Mutational analysis of a nanobody designed against Porphyromonas thioredoxin

The target is thioredoxin from Porphyromonas, a member of a family of small disulfide-reducing proteins. The binding site spans a helical segment, nearby loops and a strand.

Target sequence: MAFEFTDANFDEHLKSGKAMVVDLWAQWCGPCRMVSPMIDEFAKQYDAEQVLIGKMDVDANTEIPTRYGVISIPTILFIKDGEVVERKVGAQPKDKLKEAIDALISK

Starting nanobody (VHH) sequence: QVQLVESGGGLVQAGGSLRLSCAASGFTSSNLVVYWYRQAPGKEREWVAAIDVISGITRYADSVKGRFTISRDNAKNTVYLQMNSLKPEDTAVYYCNVVEIPDDVDAYNYWGQGTQVTVSA

Computed backbone of the complex, before any changes:
């Protein structure tokens, strides 16, 4: 249910200025398995027109992770108006992720 | 001014080794992530390896894991890619990419000109 961000589609959404939540993950990443279900759940709960919540597989996509210098995963980027406004490195509690998403939407 | 100088490319027989260097200067932040990319003729550029110069965390593409080693010498502002057990499919132009992250939010990308690696059968 979470949007699938790719190197090919990322910039069209970035240029829209829309709020974006990008979960950078890989299959070999144990802690990513804790975050991934939370991202799927939030994608169902929030209106995609208000915030685009998705995941990017860093084994399949390398351009965007390189652009933002993301080497440690999971990393979640919070983007508004084409700019990263917050970066969360490592697994996060669900309530902290929800707080960050709500903050992103409000400003 | 930021300067990136790649070196170490060349022609080598399959099974051989090369060491690539990426000498980086002019950065004011030490928070750098250094990537090696490669591009073979007619193919898209692909990621090879990465190192966070502060933490020393490294990552490798599956195609090179166990054969290539990325390392750093912070005193010389240089990152190395040791390439062992080279195969013809490793033939490509190898690019150094440095990402400077001065404030934990912004990221600034710098690319080198590339160095050719050719592996003969």
């Amino acid at each position: 249910m979470a949007f699938e961000f790719t190197d090919a589609n990322f910039d069209e959404h970035l240029k829209s200025g829309k709020a974006m939540v990008v979960d950078l993950w890989a299959q070999w990443c144990g802690p990513c398995r804790m975050v991934s279900p939370m991202i799927d759940e939030f994608a169902k709960q929030y209106d995609a027109e208000q915030v685009l919540i998705g995941k990017m597989d860093v084994d399949a996509n390398t351009e965007i992770p390189t652009r933002y210098g993301v080497i440690s995963i999971p990393t979640i980027l919070f983007i508004k108006d084409g700019e990263v406004v917050e970066r969360k490195v490592g697994a996060q509690p669900k309530d902290k992720l929800k707080e960050a998403i709500d903050a992103l939407i409000s400003k | 001014q930021v300067q990136l100088v790649e070196s170490g490319g060349g022609l080598v027989q399959a099974g051989g080794s090369l060491r690539l260097s990426c000498a980086a200067s002019g950065f004011t932040s030490s928070n750098l992530v250094v990537y090696w990319y490669r591009q073979a003729p007619g193919k898209e550029r692909e990621w090879v390896a990465a190192i966070d110069v502060i933490s020393g965390i490294t990552r490798y593409a599956d195609s090179v894991k166990g054969r290539f080693t990325i390392s750093r010498d912070n005193a010389k502002n240089t990152v190395y890619l040791q390439m062992n057990s080279l195969k013809p499919e490793d033939t490509a132009v190898y690019y150094c990419n440095v990402v400077e992250i001065p404030d934990d939010v912004d990221a600034y990308n710098y690319w080198g000109q590339g160095t050719q690696v050719t592996v003969s059968a």

Numbering is sequential along each chain rather than by an antibody scheme. Initially, the nanobody's CDR2 gathers around target Ile71, its framework meets target Thr62 and Thr66, and CDR3 contacts target Arg67 to Gly69, Val84 and Arg87. All structures and changes in binding come from computation, not from experiment.

Each design mutates the baseline, the best nanobody so far. Residues belong to the nanobody unless marked as the target's.

(1) Given I51V+D104W, the model expects diminished binding. In the baseline, Ile51 in CDR2 only grazes target Ile71, and Asp104 in CDR3 makes a backbone hydrogen bond to target Arg87. The variant has no reliable pose, so neither mutation can be singled out.

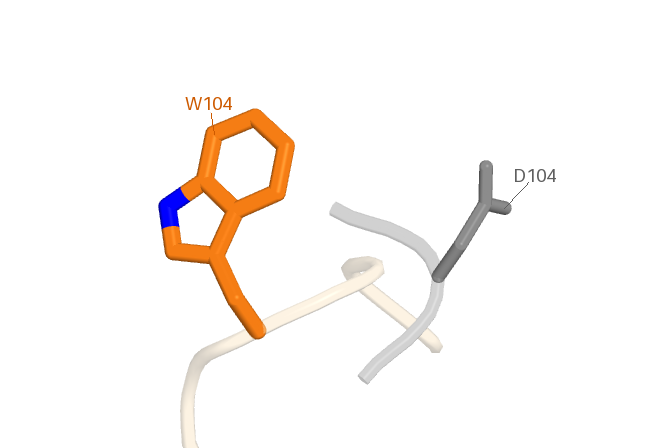
D104W overlaid on the baseline pose, with the old side chain gray and the new one orange; target residues, blue in the close-ups, are too distant to appear here. Dashes in these pictures mark polar contacts in a single prediction; the text counts only contacts that most of the models share.

(2) Versus the baseline, the I57K variant is probably the weaker binder. Ile57 in CDR2 rests against target Ile71, whereas the lysine variant cannot be placed with confidence. A charged side chain likely suits this hydrophobic contact poorly.

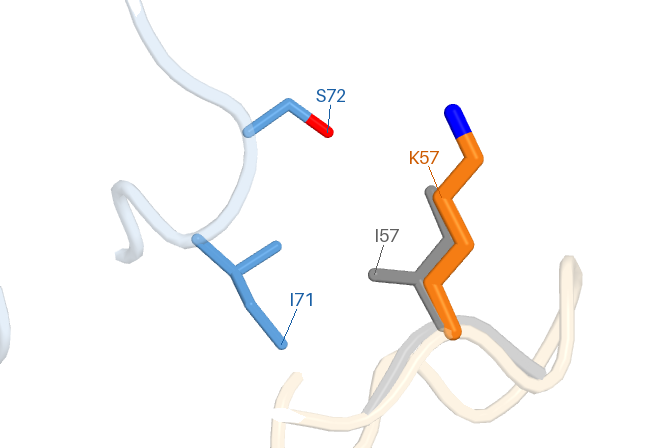
I57K overlaid on the baseline pose, with target Ile71 and Ser72.

(3) The predicted verdict on D104N+D106T is greatly improved binding. Asn104 keeps the backbone hydrogen bond to target Arg87, and position 106 has no stable contact before or after. The pair removes two negative charges from CDR3, but the contacts do not explain the gain. This design becomes the baseline.

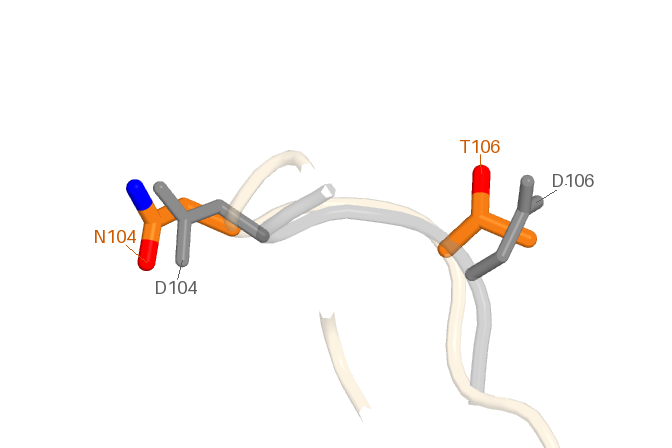
D104N+D106T, with no target residue near enough to be drawn.

(4) Relative to the baseline, Y35T is predicted to make the nanobody a better binder. Tyr35 in CDR1 hydrogen bonds to the backbone of target Pro65 and lies against target Thr66 and Gly69; threonine retains only the Thr66 contact. However, target Glu63 gains packing and a hydrogen bond from Tyr37, and a salt bridge from Arg45. The smaller side chain may let the framework settle against the helix. Y35T is carried forward.

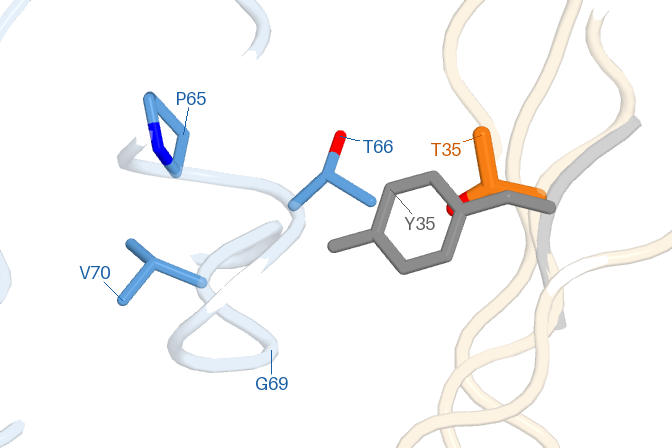
Y35T, with target Pro65, Thr66, Gly69 and Val70.

(5) Given R59S, the model expects sharply diminished binding. Arg59 in CDR2 forms a salt bridge with target Asp59 and leans on target Ile71. Serine holds neither contact, and Tyr37 loses its hydrogen bond to target Glu63. Arginine's reach and charge both appear useful here.

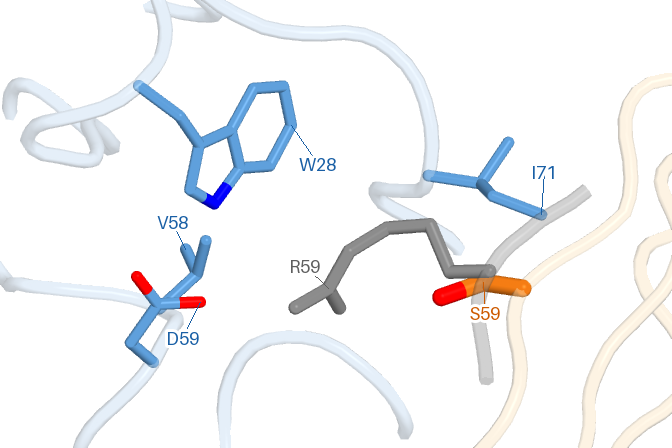
R59S, with target Trp28, Val58, Asp59 and Ile71.

(6) Versus the baseline, the V53L+V105G variant is probably a much weaker binder, and its pose is unresolved. Val53 in CDR2 has no persistent contact, whereas Val105 in CDR3 lies along target Val84, Val85 and Glu86 and makes a backbone hydrogen bond to target Arg87. Glycine would remove that packing and loosen the loop, although V53L may also contribute.

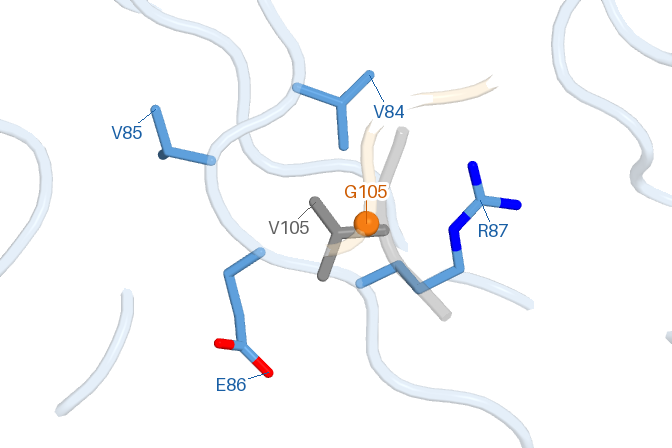
V105G, with target Val84, Val85, Glu86 and Arg87.

(7) The predicted verdict on I57S+V105P is greatly reduced binding. Pro105 preserves valine's contacts, but Ser57 only brushes target Ile71 and Ser72. Ala50 gains contact with target Ile71 while Asp52 loses it; Ile101 leaves target Gly69, and the bond from Tyr37 to target Glu63 disappears. Poorer coverage of target Ile71 is a plausible cause, though the proline is not excluded.

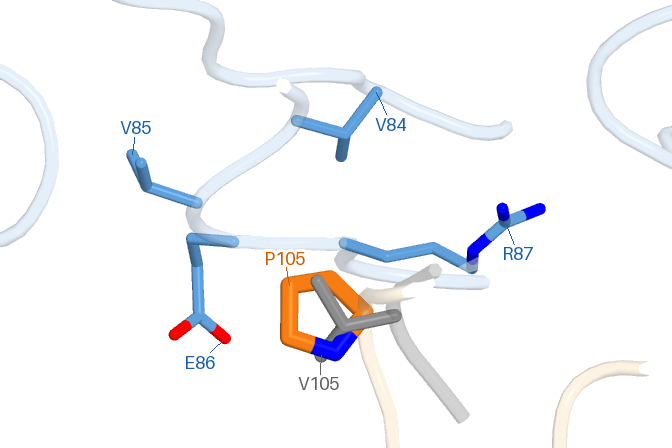
V105P, with target Val84, Val85, Glu86 and Arg87.

(8) Relative to the baseline, N97L is predicted to make the nanobody a better binder. Both side chains, at the base of CDR3, make only marginal contact with target Thr66. Trp47 gains a hydrogen bond to that threonine, while Tyr37 loses its bonds to target Glu63 and Thr66. The benefit may be indirect, perhaps from better packing within the nanobody. N97L joins the baseline.

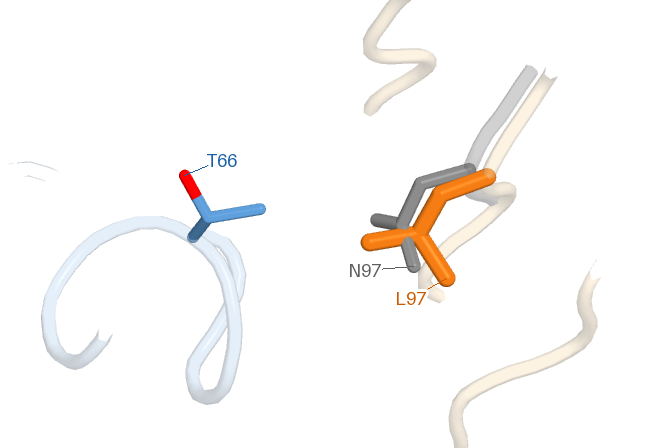
N97L, with target Thr66.

(9) Given T58V+R59G, the model expects sharply diminished binding. Position 58 in CDR2 remains at the fringe of target Ile71. Arg59, whose steady contact in this baseline is packing against target Ile71, gives way to a glycine that scarcely reaches it. Tyr37 regains its bond to target Thr66, but the result resembles R59S and suggests that the long side chain matters.

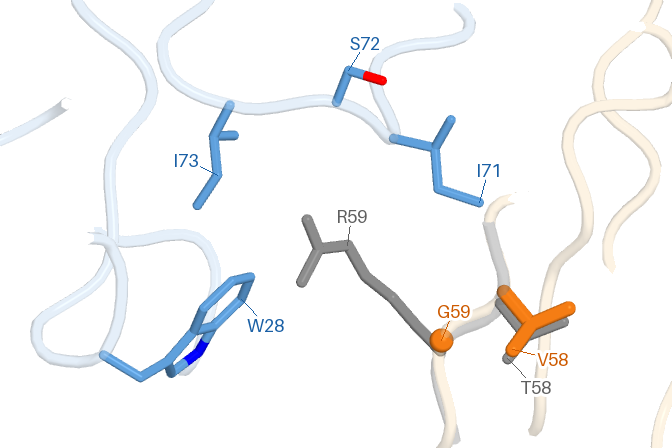
T58V+R59G, with target Trp28, Ile71, Ser72 and Ile73.

(10) Versus the baseline, the I101Q+A107P variant is probably a much weaker binder. Ile101 in CDR3 contacts target Gly69 and Arg87; glutamine keeps the former, adding a hydrogen bond to its backbone, but loses the latter. Pro107, like alanine, sits against target Tyr68. Thr106 gains hydrogen bonds to target Glu83 and the Val84 backbone, yet Val105 leaves target Val84 and Val85, and Asp52 leaves target Ile71. The new polar bonds apparently cannot replace the lost packing.

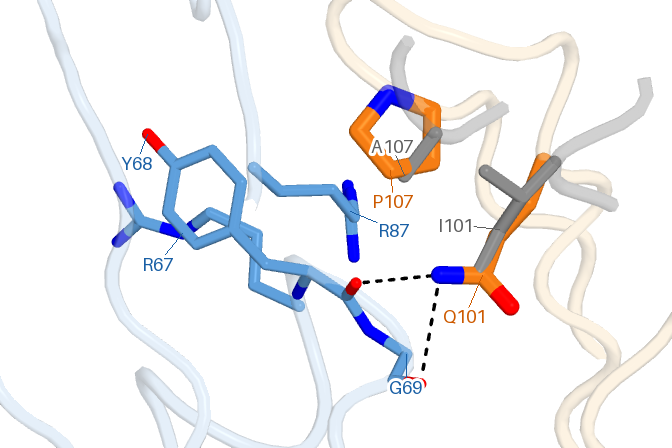
I101Q+A107P, with target Arg67, Tyr68, Gly69 and Arg87.

(11) The predicted verdict on V105Y is reduced binding. Tyrosine keeps the backbone hydrogen bond to target Arg87 and extends the packing from target Val84 and Val85 to Glu86 and Arg87. The broader contact does not explain the loss; an aromatic ring may simply fit this strand less comfortably than valine.

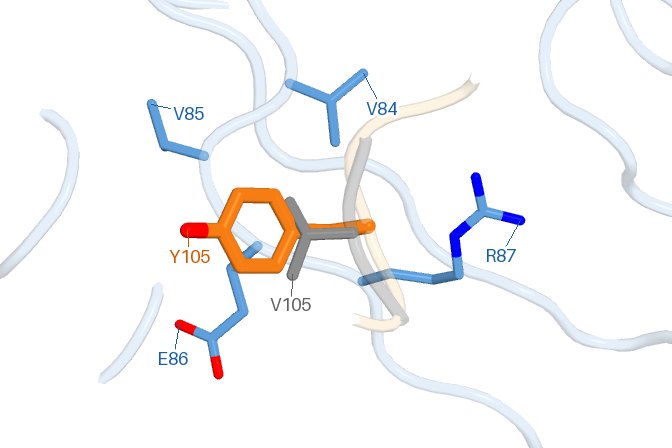
V105Y, with target Val84, Val85, Glu86 and Arg87.

(12) Relative to the baseline, I57S+N109G is predicted to make the nanobody a far poorer binder, in a different pose. Ser57 loses the contact with target Ile71. Asn109 in CDR3 hydrogen bonds to the backbone of target Arg67, whereas Gly109 ends up grazing target Trp28. Removing two separate anchors may allow the shift, but their shares are unknown.

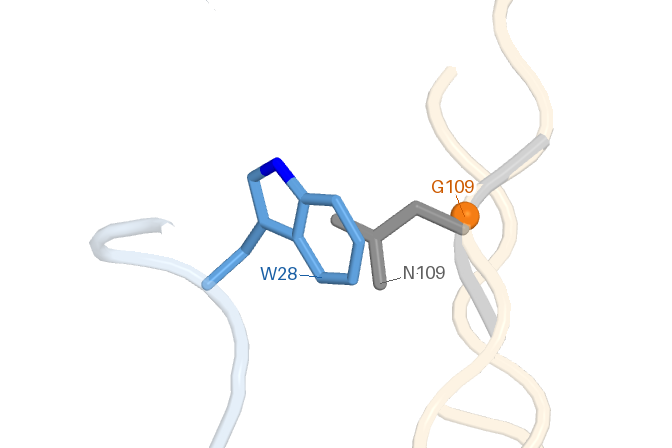
N109G, with the baseline nanobody overlaid on the new pose and target Trp28 drawn.

(13) Given V33N+I101W, the model expects sharply diminished binding and finds no dependable pose. Val33 in CDR1 and Ile101 both lie against target Gly69, and Ile101 also meets target Arg87. Glycine lets nonpolar side chains approach the backbone closely, so either added polarity or added bulk could disturb the fit.

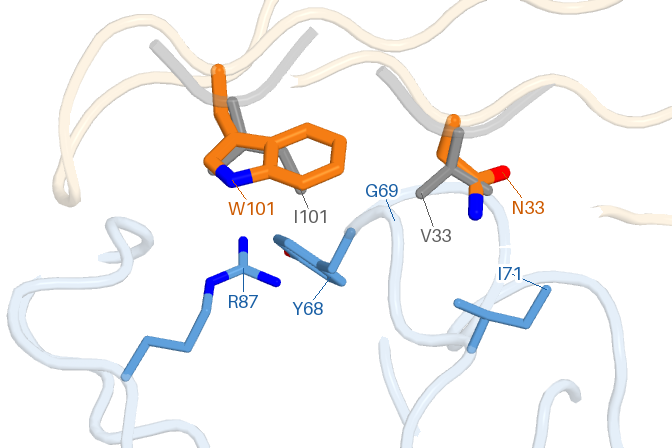
V33N+I101W overlaid on the baseline pose, with target Tyr68, Gly69, Ile71 and Arg87.

(14) Versus the baseline, the N104D variant is probably an equally good binder. Either residue makes the backbone hydrogen bond to target Arg87. Because this reversion has little effect, D106T is the likelier source of the gain in design 3, although the background has since changed. Asn104 stays.

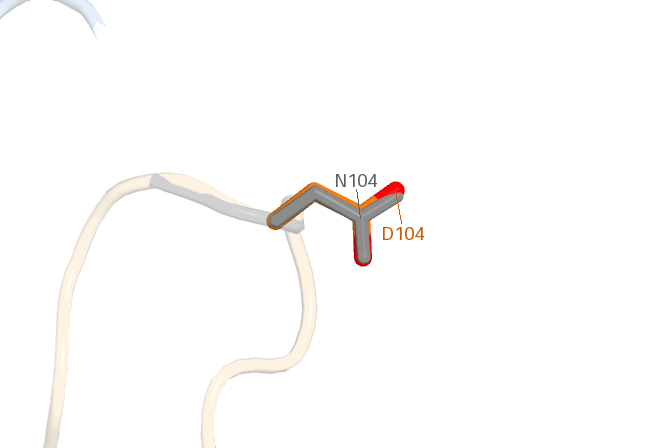
N104D, with no target residue within drawing range.

(15) The predicted verdict on V105W is greatly reduced binding. Tryptophan retains the backbone bond to target Arg87 and the contact with target Val85, but trades target Val84 for Glu86. Together with V105Y, this suggests that the penalty grows with ring size.

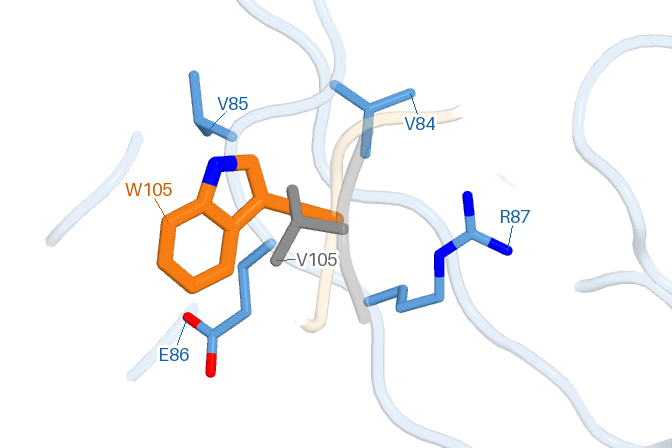
V105W, with target Val84, Val85, Glu86 and Arg87.

(16) Relative to the baseline, A107E is predicted to make the nanobody a poorer binder. Glutamate keeps alanine's contact with target Tyr68 and adds a salt bridge to target Arg87. The cost of fitting and partly burying a larger, charged group may outweigh that pairing.

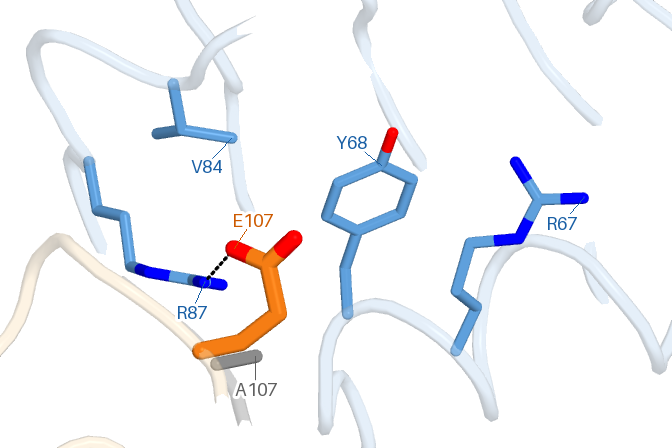
A107E, with target Arg67, Tyr68, Val84 and Arg87.

(17) Given I51V+D52V, the model expects sharply diminished binding. In the baseline, Ile51 is peripheral to target Ile71, while Asp52 in CDR2 lies against it. The variant has no trustworthy pose, despite a more hydrophobic residue at 52. I51V also appears in design 1, but is never tested alone.

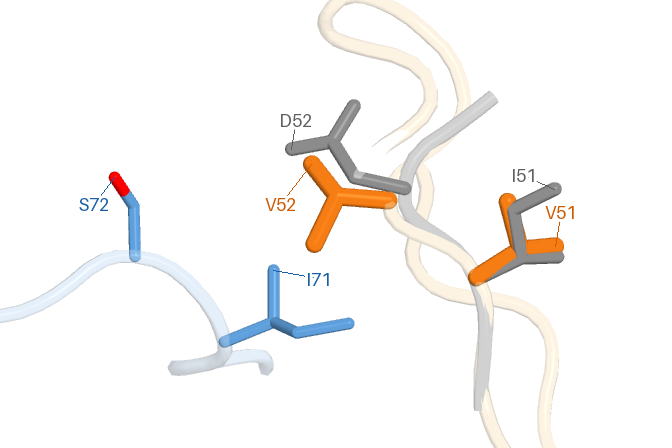
I51V+D52V overlaid on the baseline pose, with target Ile71 and Ser72.

(18) Versus the baseline, the R59I+A107D variant is probably a much weaker binder. No convincing pose emerges to preserve the contacts of Arg59 with target Ile71 or Ala107 with target Tyr68. Both mutations echo earlier losses, from shortening residue 59 and from making residue 107 acidic, so both may contribute.

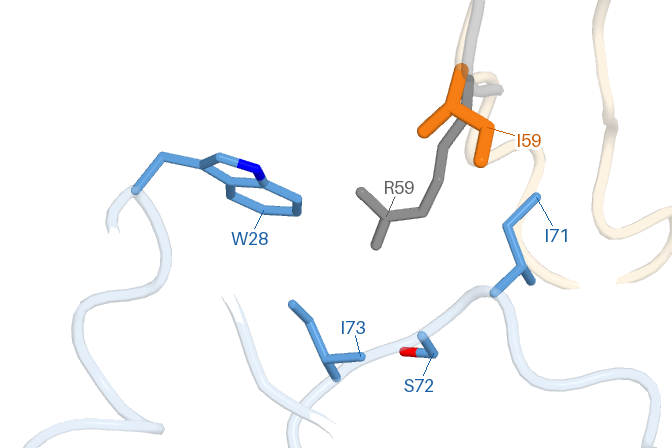
R59I overlaid on the baseline pose, with target Trp28, Ile71, Ser72 and Ile73.

(19) The predicted verdict on D52E is essentially unchanged binding. The longer acid exchanges packing against target Ile71 for a hydrogen bond to target Ser72, apparently an even trade. Asp52 is retained.

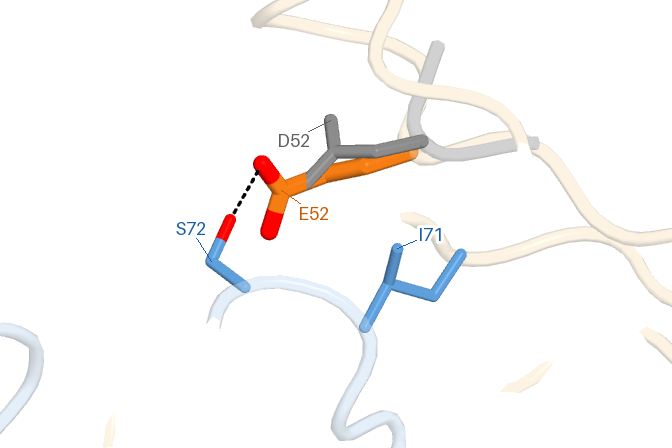
D52E, with target Ile71 and Ser72.

The best nanobody overall is design 8, carrying Y35T+N97L+D104N+D106T. It has a confidently modelled interface and is predicted to bind far better than the starting sequence.

Final sequence: QVQLVESGGGLVQAGGSLRLSCAASGFTSSNLVVTWYRQAPGKEREWVAAIDVISGITRYADSVKGRFTISRDNAKNTVYLQMNSLKPEDTAVYYCLVVEIPDNVTAYNYWGQGTQVTVSA

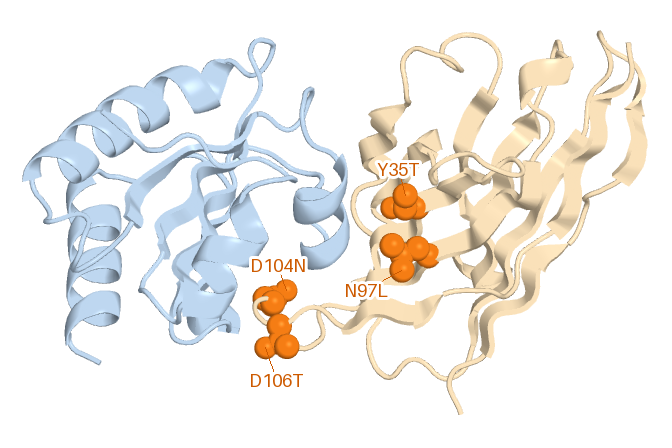
The final complex, with the target pale blue, the nanobody pale orange and side chains that differ from the start as orange spheres.

The predictions favor a binder that covers target Ile71 with hydrophobic Ile57 and long, basic Arg59, with either acid tolerated at 52. Along the target helix, they favor threonine over tyrosine at 35 and leucine over asparagine at 97, with Tyr37 and Trp47 against target Thr66 and Arg45 paired with target Glu63. Aliphatic Val33, Val99 and Ile101 cover target Gly69, and Asn109 bonds to the backbone of target Arg67, although none of these is tested alone.

In CDR3, the predictions also favor compact Val105 on the target strand, small Ala107 against target Tyr68 and probably threonine over aspartate at 106. Positions 104 and 105 supply backbone hydrogen bonds to target Arg87, and 104 accepts asparagine or aspartate. The changes to avoid are polar or charged residues at 57, shorter side chains at 59, aromatics at 105 and acids at 107. An added hydrogen bond or salt bridge does not by itself improve predicted binding, particularly where nonpolar packing is lost.